A tryptophan set in a loop, with arginines close by, is the landmark of this site on a metal-binding protein from Alphaproteobacteria. The binder is an antibody Fv, made of a heavy and a light variable domain.

The target, possibly one domain of the full protein: MTSPLDAKDSAAPIPEGPTVYVCVTCRKPDDAADAPRAGLLLAEATAEAARGTRVTVRQVECLANCRRSLSAAMRKKDSWTYVFGDLSTPDDAAALIDGAMLLAEAEDGLLPWRGRPDALKGGLVARVPPLVLGPIPEDFE

The starting design: VH: QVQLVESGGGVVQPGRSLRLSCAASGFTISNYYMHWVRQTPDRGLEWVAIIDPRYDIKFYADSVKGRFTISRDNYKNTLYLQMNSLRAEDTAVYFCARGGSAYSESPLMYYWGQGTLVTVSS VL: DIQMTQSPSTLSASVGDRVTITCRASQSVDEWLAWYQQKPGKAPKLLIYKASTLHTGVPSRFSGSGSGTEFTLTISGLQPDDFVTYYCLQYNDDLTFGQGTKVEIK

Modelled complex:
């Protein structure tokens, strides 16, 4: 008897590497209304930078941060989700991929400070805990 | 509350070794960035080493790389600095310092011990 | 490695004075700069981080500014307890202190 487990075992694989979501509707503050969307250009540059890596790049229509220049988000299963703003195209495409690789290697699901690209330090807007949050430390500094 | 107490300083000849200890209380040492920082009257403060709570990853100042090792014993809640091949320029007061938790966005130091003096002379 | 240069090395002033201490980085450290105060015989105490954010409990007469390679600590209305030594610290990636600035009573 073929069990439902056998059917689940043949399902399409879930990507193991982190996913970078790039907002394609974002504009830079100085861009003319009729200029190409800088966010789409960043998404394309980021996808090119992802070639040969395990990072998946996906386009999204809005991350609700478009008024503060270009935005992206970075996710991995059971890890903190990181949201970035103030990004530049194409210069920060490599930074997004480098950051995603750091997150992929992070056993505790936190993006390390040391070695993190500068754009992903100053540009951090927010981070969101995984659905199962571990023990909270005694204090925060 | 948070307390850091360094020990193990003393006088030692060049080329010899010394191990410093930093006993921590009021918090679980493995959850935080921990640092060693040293100070002399003429050179001021110099960062020496850090241990990252998330991966036990260690970084060192170039002046001590290859000679010093930072480590911790989570059972004893104690940070260590193993100092090998000591030189005269390693003479300093050594401070233990605590940075933020694993959830902090930076390793910035907030709490410091009182320091322990290491003198390297013949 | 990033070099941090503080100026002046020593500063003479009177109670009530406004003083400025400068810290220059050999390459950009963005906003990742802190200021520490150290009284003789004591461990350093954090005053300012992220270039301009006052640490909890620090009096408002202390302020910080700058980004990139040039940073200042300003003390408006020096008090007797402020005649001590100040250090900048960059923490963009590795960590580097400036040489220190001693503020002395004139």
């Amino acid at each position: 008897m073929t069990s439902p487990l056998d059917a689940k075992d043949s399902a399409a694989p879930i990507p193991e590497g982190p996913t970078v979501y790039v907002c394609v509707t974002c504009r830079k503050p100085d861009d003319a209304a009729d200029a190409p969307r800088a966010g789409l250009l960043l998404a394309e540059a980021t996808a090119e930078a992802a070639r040969g890596t395990r990072v998946t790049v996906r386009q999204v229509e809005c991350l609700a941060n478009c008024r503060r220049s270009l935005s992206a988000a970075m996710r991995k299963k059971d890890s903190w989700t990181y949201v970035f703003g103030d990004l530049s195209t194409p210069d920060d495409a490599a930074a997004l991929i480098d950051g995603a690789m750091l997150l992929a290697e992070a056993e505790d699901g936190l993006l390390p400070w040391r070695g993190r690209p500068d754009a992903l330090k100053g540009g951090l807007v927010a981070r969101v805990p995984p659905l199962v949050l571990g023990p909270i430390p005694e204090d925060f500094e | 509350q948070v307390q850091l107490v360094e020990s193990g300083g003393g006088v030692v000849q060049p080329g010899r070794s010394l191990r410093l200890s930093c006993a921590a209380s009021g918090f679980t040492i493995s959850n935080y960035y921990m640092h060693w920082v040293r100070q002399t009257p003429d050179r001021g403060l110099e960062w020496v080493a850090i241990i990252d709570p998330r991966y036990d990853i260690k970084f060192y100042a170039d002046s001590v790389k290859g000679r010093f090792t930072i480590s911790r014993d989570n059972y004893k809640n104690t940070l260590y600095l193993q100092m090998n091949s000591l030189r005269a320029e390693d003479t300093a007061v050594y401070f233990c310092a605590r940075g933020g938790s694993a959830y902090s966005e930076s390793p910035l130091m907030y709490y410091w011990g009182q320091g322990t003096l290491v003198t390297v002379s013949s | 490695d990033i070099q941090m240069t503080q100026s002046p090395s020593t500063l003479s002033a009177s109670v009530g004075d406004r003083v400025t201490i400068t810290c220059r980085a050999s390459q950009s450290v963005d906003e990742w700069l802190a200021w520490y105060q150290q009284k003789p015989g004591k461990a350093p105490k954090l005053l300012i981080y992220k270039a301009s954010t006052l640490h909890t409990g620090v009096p408002s007469r202390f302020s910080g500014s700058g980004s990139g390679t040039e940073f200042t600590l300003t003390i408006s209305g020096l008090q007797p307890d402020d005649f001590v030594t100040y250090y900048c610290l960059q923490y963009n990636d590795d960590l580097t202190f400036g040489q220190g600035t001693k503020v002395e009573i004139k």

All structures and outcomes here are computed rather than measured, so read every change in binding as a prediction. Binder residues carry H: for the heavy chain or L: for the light, target residues have no prefix, and numbering runs sequentially along each chain. Each variant is made from the running best, initially the starting design, and compared with it.

How does H:I57R look for binding?

Result: Promising, as predicted binding improves. In CDR-H2, H:Ile57 has no lasting contact with the target, whereas arginine hydrogen-bonds to the backbone of Arg114. Its length and donor groups probably let it reach a partner unavailable to isoleucine. H:Tyr33 also gains a hydrogen bond to the Trp113 backbone, while H:Tyr55 leaves Glu107. This variant becomes the running best.

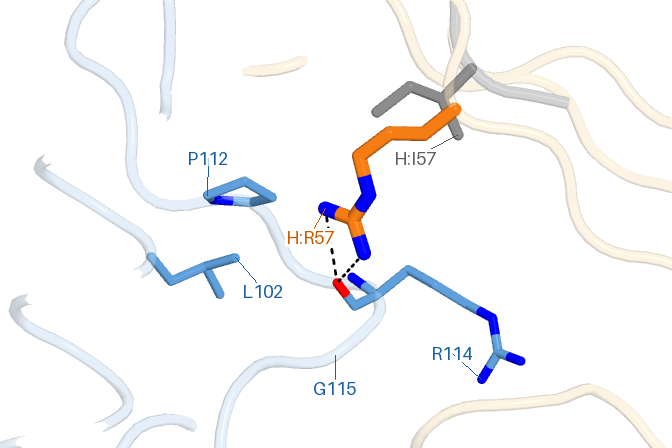
H:I57R is shown with the old side chain in gray, the new one in orange, and target residues including Pro112, Arg114 and Gly115 in blue. Throughout, dashed lines are the polar contacts of just the one model drawn; the discussion ignores those that don't recur across predictions.

What effect do H:S101P and H:E105G together have on affinity?

Result: Predicted affinity falls sharply. In CDR-H3, H:Ser101 only grazes Pro137, but H:Glu105 forms salt bridges with Arg116 and Arg127 and lies against Leu124. The variant cannot be placed reliably on the target. Losing the carboxylate is a plausible cause, though proline could also distort the loop. Neither replacement is kept.

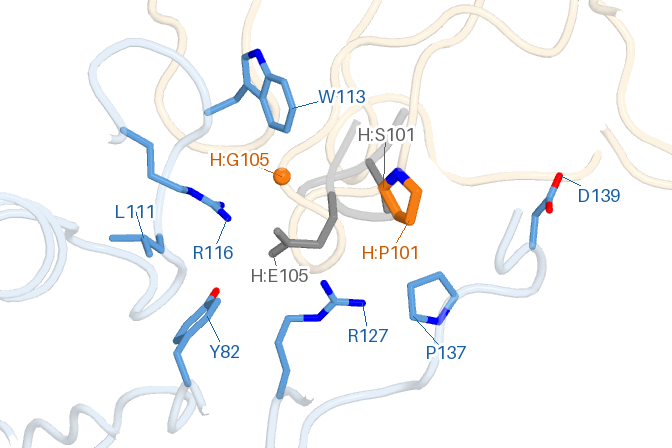
H:S101P and H:E105G are shown with Arg116, Arg127 and Pro137.

Does H:T28I change recognition of the target?

Result: No, predicted recognition is about the same. H:Thr28 in CDR-H1 has no stable contact here, while isoleucine hydrogen-bonds through its backbone to Asp139. H:Asn31 and H:Tyr32 also gain contacts with that aspartate, but H:Arg98 loses its salt bridge to it, so gains and losses may cancel. Threonine stays.

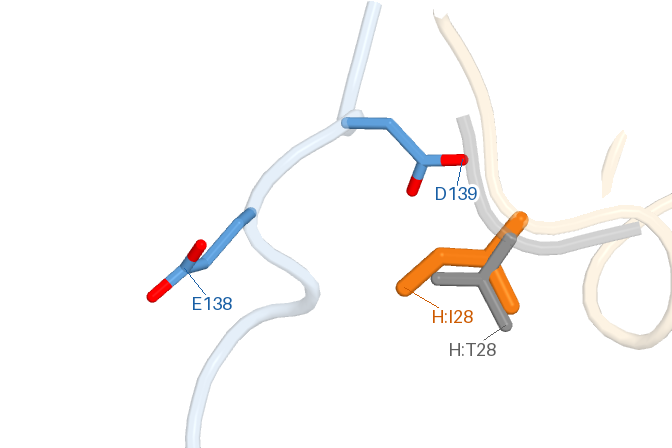
H:T28I is shown beside Glu138 and Asp139.

Can you tell whether H:E105K improves or worsens binding?

Result: It worsens predicted binding. Lysine gives up the glutamate's salt bridges to Arg116 and Arg127, pairing instead with Asp108 and resting on Leu110, Pro112 and Trp113. The hydrogen bonds from H:Tyr33 and H:Arg57 to the target backbone also disappear. A positive side chain seems ill suited to this pair of arginines, even when it finds another partner. Glutamate is retained.

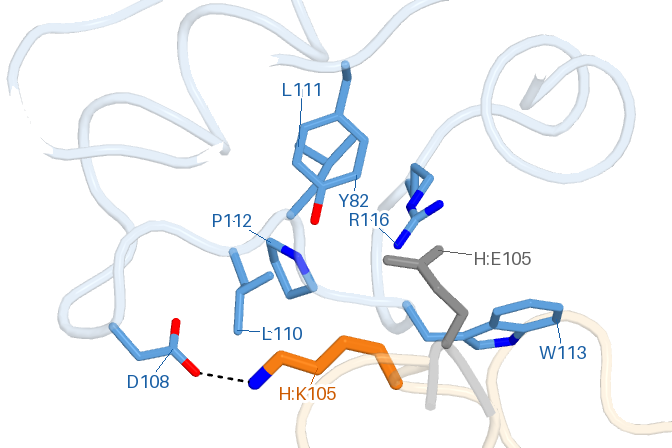
H:E105K is shown with Asp108, Leu110, Pro112, Trp113 and Arg116.

Any binding penalty or bonus from L:D93W?

Result: A large predicted penalty. L:Asp93 in CDR-L3 forms a salt bridge with Lys121, hydrogen-bonds to the Gly115 backbone, and uses its own backbone to bond with Arg114. With tryptophan, no dependable bound arrangement emerges. The bulky, neutral ring cannot replace the charge pairing and may crowd the target loop. The replacement is dropped.

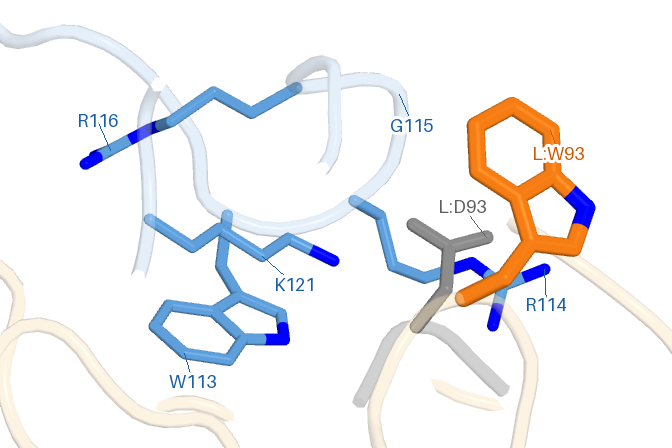
L:D93W is shown with Arg114, Gly115 and Lys121.

Would L:N92D with L:D93A make the binder better?

Result: Probably not; modelled binding looks worse. In CDR-L3, L:Asn92 hydrogen-bonds to Asp118 and, through its backbone, to Trp113 and Lys121. Aspartate there gains a salt bridge to Lys121 but loses the Trp113 bond and brings a like charge near Asp118. Alanine at L:93 sheds the old polar contacts and only brushes Arg114. Shifting the acid along by one position appears to be a poor trade, and the pair is set aside.

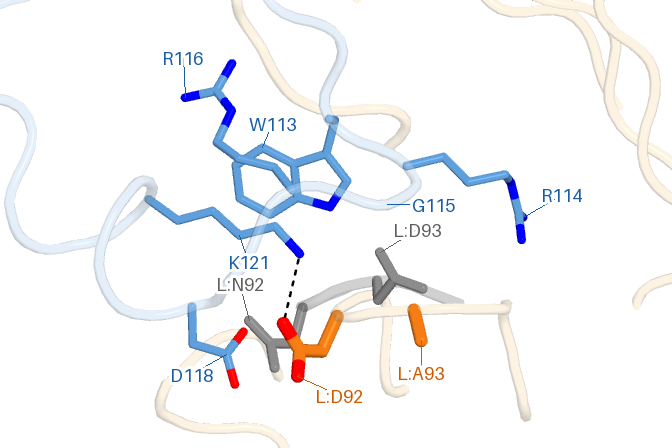
L:N92D and L:D93A are shown with Arg114, Asp118 and Lys121.

How do H:R57W, H:F59Y and H:Y103N look for binding?

Result: Poor; predicted binding deteriorates greatly. In CDR-H2, tryptophan trades the arginine's bond to the Arg114 backbone for contact with Pro112, while H:Tyr59 lies against Arg114 as phenylalanine does. In CDR-H3, H:Asn103 still touches Trp80 and bonds to Arg127, but loses the tyrosine's contacts with Leu110, Pro135 and Pro137. Removing a ring from that largely nonpolar patch may be costly, although its share is not isolated. The running best stands.

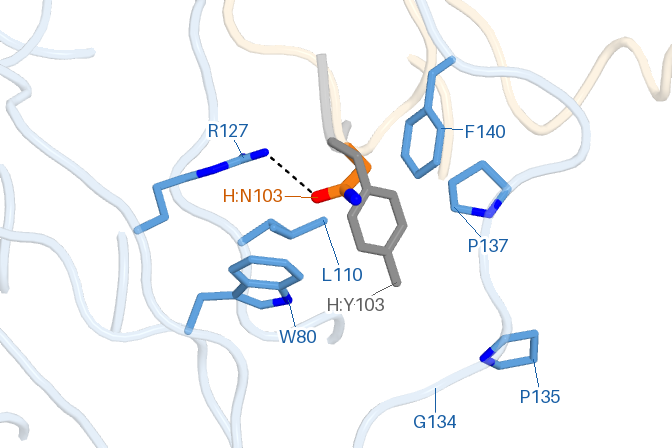
H:Y103N is shown with Trp80, Leu110, Arg127, Pro135 and Pro137.

How is affinity affected by H:R57Y, L:N92D and L:D93T?

Result: Computed affinity decreases steeply. The replaced residues hydrogen-bond along the Trp113 to Gly115 stretch, and the light-chain pair also engages Asp118 and Lys121. No trustworthy pose is available to show the new contacts. Disturbing both chains' hold on the same loop may be too much, and none of these replacements carries forward.

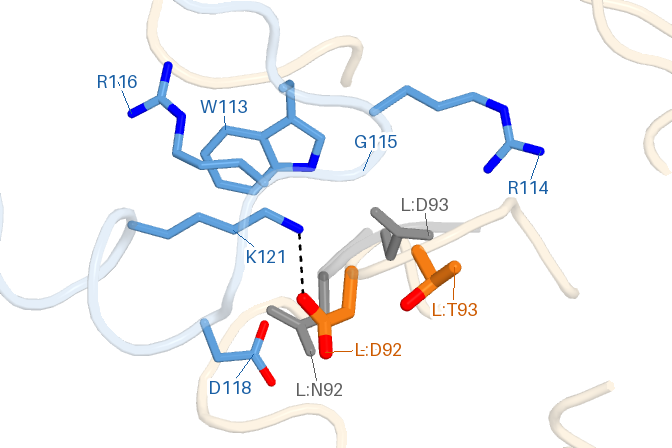
L:N92D and L:D93T are shown with Trp113, Gly115, Asp118 and Lys121.

Do H:F59N and H:S106T change recognition of the target?

Result: Yes, predicted recognition improves. H:Thr106 in CDR-H3 settles against Trp113, where serine has no consistent contact, perhaps thanks to its extra methyl group. Asparagine at H:59 gives up most of the phenylalanine's contact with Arg114, and H:Asp52 gains a salt bridge to that arginine, although H:Arg57 now brings a like charge near it. Either replacement could account for the gain, and both enter the running best.

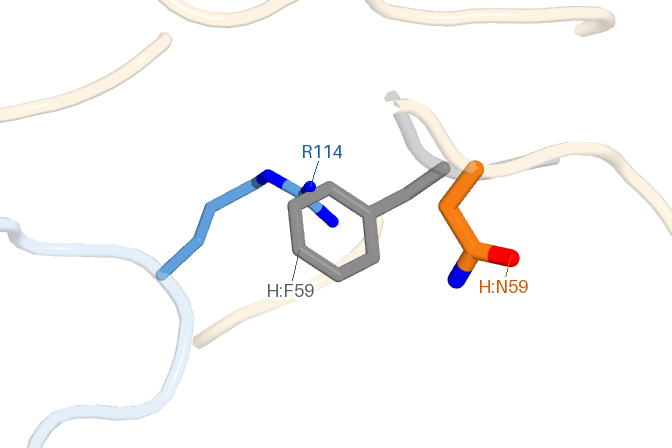
H:F59N is shown beside Arg114.

Can you tell whether H:E105S, H:Y111F and L:Y91V improve or worsen binding?

Result: They worsen it in the prediction. H:Ser105 touches Trp113 but cannot form the salt bridges to Arg116 and Arg127. Also in CDR-H3, H:Phe111 lacks the tyrosine hydroxyl and loses the hydrogen bond to Glu141. L:Val91 in CDR-L3 preserves the backbone bond to Trp113, so the heavy-chain losses seem the likelier explanation. The variant is discarded.

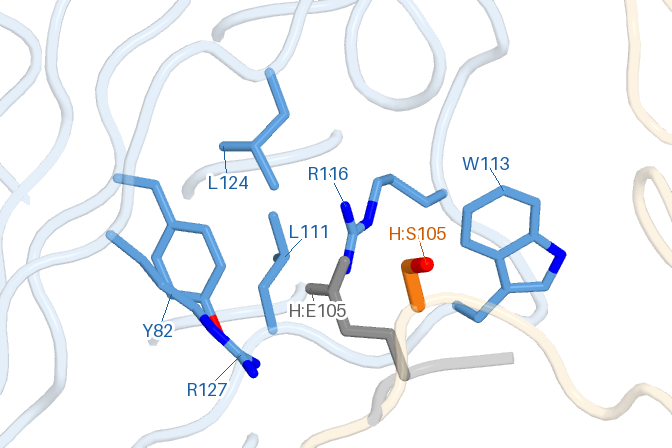
H:E105S is shown with Trp113, Arg116, Leu124 and Arg127.

Any binding penalty or bonus from H:F27I, H:G100D and H:A102P?

Result: A predicted bonus. In CDR-H1, H:Ile27 rests against Asp139, whereas phenylalanine makes no sustained contact. In CDR-H3, H:Pro102 sits against Pro137, replacing the alanine's faint contacts with Asp108, Leu110 and Arg127, and its ring may also stiffen the loop. Neither glycine nor aspartate at H:100 steadily engages the target, so contacts do not explain any contribution there. All three join the running best.

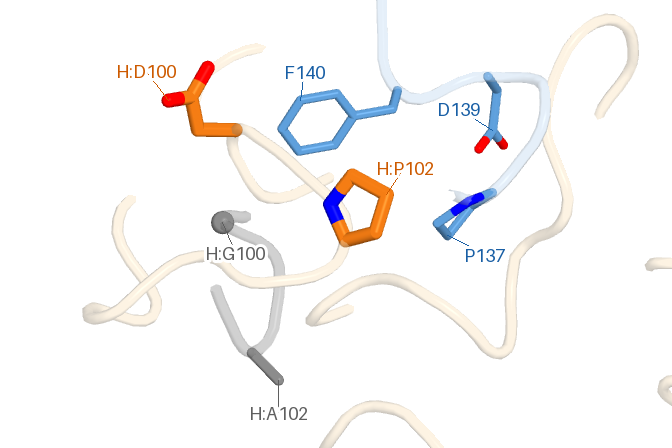
H:A102P and H:G100D are shown with Pro137, Asp139 and Phe140, the earlier binder overlaid on the new pose.

Would H:N59F, H:E105G and L:D93A make the binder better?

Result: Probably not; predicted binding looks far worse. H:Asn59 only skims Arg114, but the other replacements remove the acids that pair with Arg116, Arg127 and Lys121. The variant has no convincing placement on the target. Lost charge pairing would fit the earlier results at H:105 and L:93, though the effects cannot be separated here. The running best is unchanged.

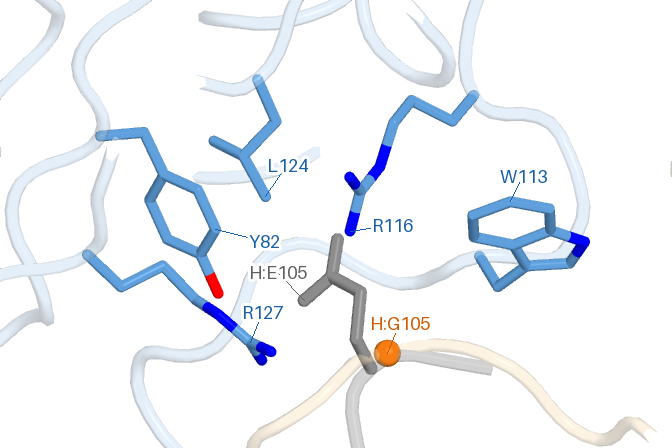
H:E105G is shown with Trp113, Arg116, Leu124 and Arg127.

How does H:D52Y look for binding?

Result: Poor; modelled binding deteriorates. The salt bridge from H:Asp52 in CDR-H2 to Arg114 gives way to a glancing tyrosine contact. H:Ile50 loses its packing against that arginine, and H:Arg57 its bond to the Arg114 backbone. A new salt bridge from L:Asp94 to Arg114 apparently fails to compensate, suggesting that a small acid suits H:52 better than a large ring. Aspartate stays.

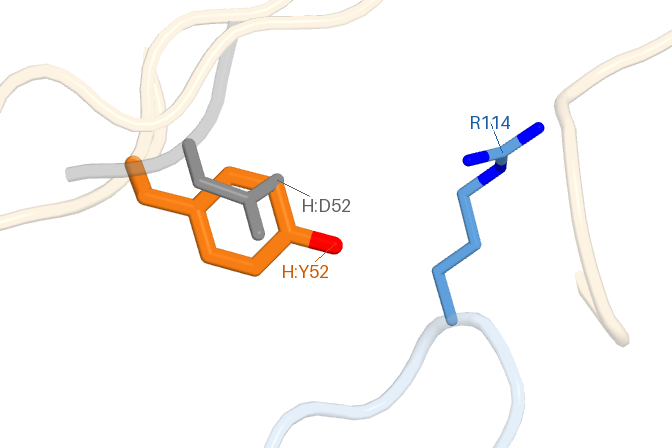
H:D52Y is shown beside Arg114.

What do H:T28N, H:D52Q and H:R57Y do to affinity?

Result: Affinity is predicted to decrease. In the running best, H:Thr28 now has a backbone bond to Asp139, which asparagine exchanges for slight contact with Phe140. H:Gln52 loses the Arg114 salt bridge, and H:Tyr57 still bonds to Arg114 but leaves Pro112. L:Asp93 also loses its salt bridge to Lys121. Weaker charge pairing is a reasonable explanation, and the set is not kept.

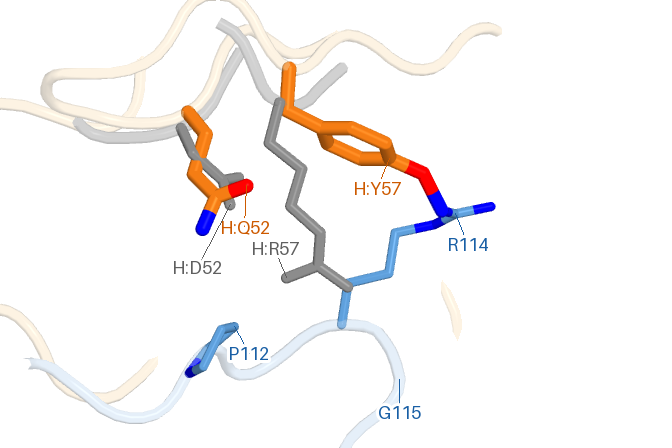
H:R57Y and H:D52Q are shown with Pro112, Arg114 and Gly115.

Do H:Y33M, H:P102E and H:Y103R change recognition of the target?

Result: Yes, predicted recognition is severely compromised. H:Met33 in CDR-H1 loses only a marginal contact with Trp113, and H:Glu102 stays against Pro137 while adding a backbone bond to Arg127. H:Arg103, however, abandons the tyrosine's seat on Trp80, Leu110 and Pro137 and scarcely reaches Arg127. Salt bridges to Asp108 and Arg114 also switch binder partners. A positive charge probably suits this nonpolar patch beside Arg127 poorly, though the other replacements may contribute. None is retained.

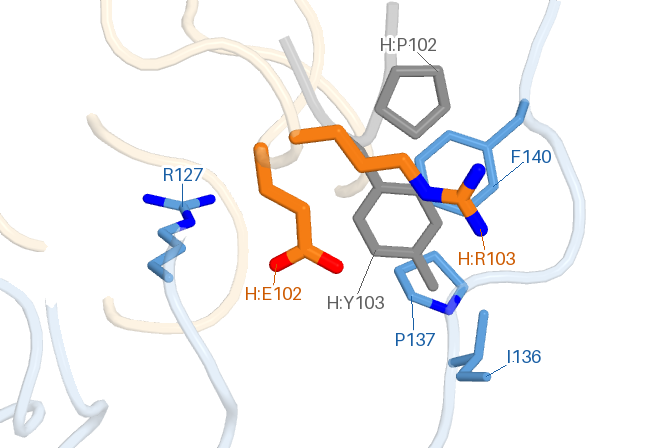
H:Y103R and H:P102E are shown with Arg127, Pro137 and Phe140, the earlier binder overlaid on the new pose.

Can you tell whether H:T28D, H:I50V and H:P107I improve or worsen binding?

Result: They are expected to worsen it. H:Asp28 keeps the backbone bond to Asp139, H:Val50 in CDR-H2 still meets Arg114, and H:Ile107 in CDR-H3 adds Arg114 to the proline's contact with Trp113. These contacts do not explain the decline. Elsewhere, packing against Asp108, Pro112 and Pro137 is reduced as other contacts form, which may reflect shifted loops. The running best remains.

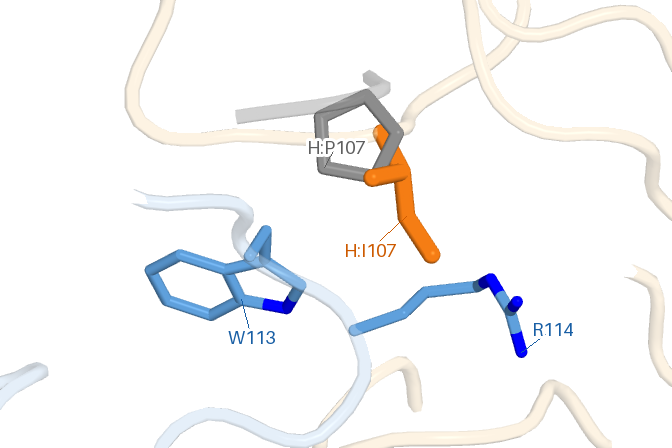
H:P107I is shown with Trp113 and Arg114.

Any binding penalty or bonus from H:D52Y with H:N59F?

Result: A predicted penalty. H:Tyr52 hydrogen-bonds to the Arg114 backbone, and H:Phe59 restores packing against that residue. However, the salt bridge from H:52 to Arg114 is gone, as is the one from H:Arg54 to Asp108. As with H:D52Y alone, the new contacts seem not to make up for the acid. The pair is not adopted.

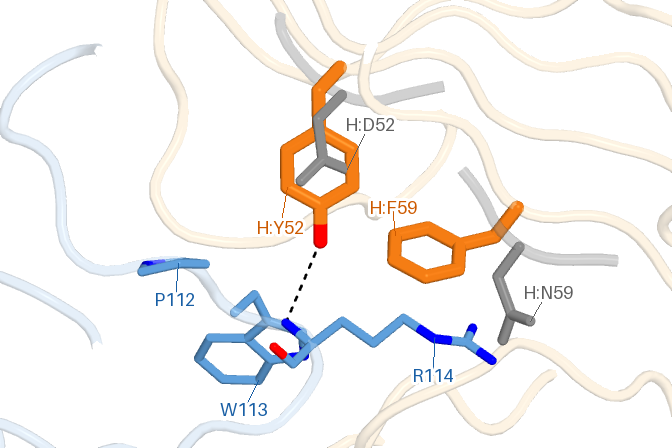
H:D52Y and H:N59F are shown with Pro112, Trp113 and Arg114.

The best design overall carries H:F27I, H:I57R, H:F59N, H:G100D, H:A102P and H:S106T, with the light chain unchanged. It is predicted to bind far better than the starting design, with moderate confidence in the modelled interface.

The final design: VH: QVQLVESGGGVVQPGRSLRLSCAASGITISNYYMHWVRQTPDRGLEWVAIIDPRYDRKNYADSVKGRFTISRDNYKNTLYLQMNSLRAEDTAVYFCARGDSPYSETPLMYYWGQGTLVTVSS VL: DIQMTQSPSTLSASVGDRVTITCRASQSVDEWLAWYQQKPGKAPKLLIYKASTLHTGVPSRFSGSGSGTEFTLTISGLQPDDFVTYYCLQYNDDLTFGQGTKVEIK

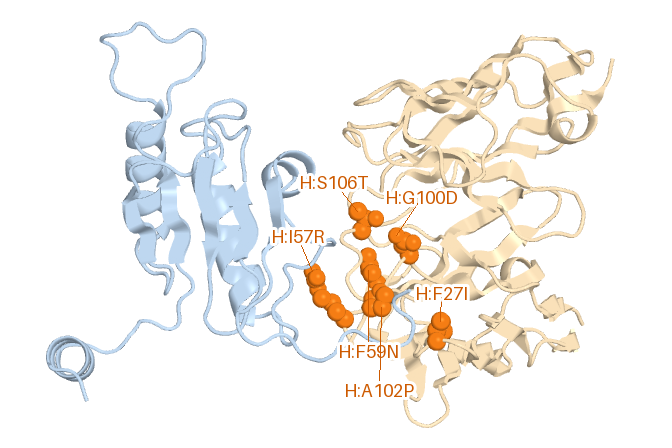
The whole final complex is shown with the target in pale blue, the binder in pale orange, and side chains that differ from the start as orange spheres.

For this target, the predictions favor acids facing its basic residues: H:Glu105 for Arg116 and Arg127, H:Asp52 for Arg114, and L:Asp93 for Lys121. Each is supported by a single replacement that weakens predicted binding. They also favor arginine over isoleucine at H:57, probably as a long hydrogen-bond donor to the Arg114 backbone.

Around these polar anchors, the preferred design surrounds Trp113 with H:Thr106, H:Pro107 and L:Trp32, and lays the aromatic H:Tyr103 across Trp80, Leu110 and Pro137. The evidence for that tyrosine comes only from combined replacements. Likewise, H:Asn59 with H:Thr106, and H:Ile27 with H:Asp100 and H:Pro102, are favored as groups.

The predictions argue against removing or reversing the anchoring charges, putting bulky rings at H:52 or L:93, and moving the light-chain acid next to Asp118. More tentatively, they disfavor a small polar or positive side chain at H:103. New contacts elsewhere do not appear to repay the loss of these anchors.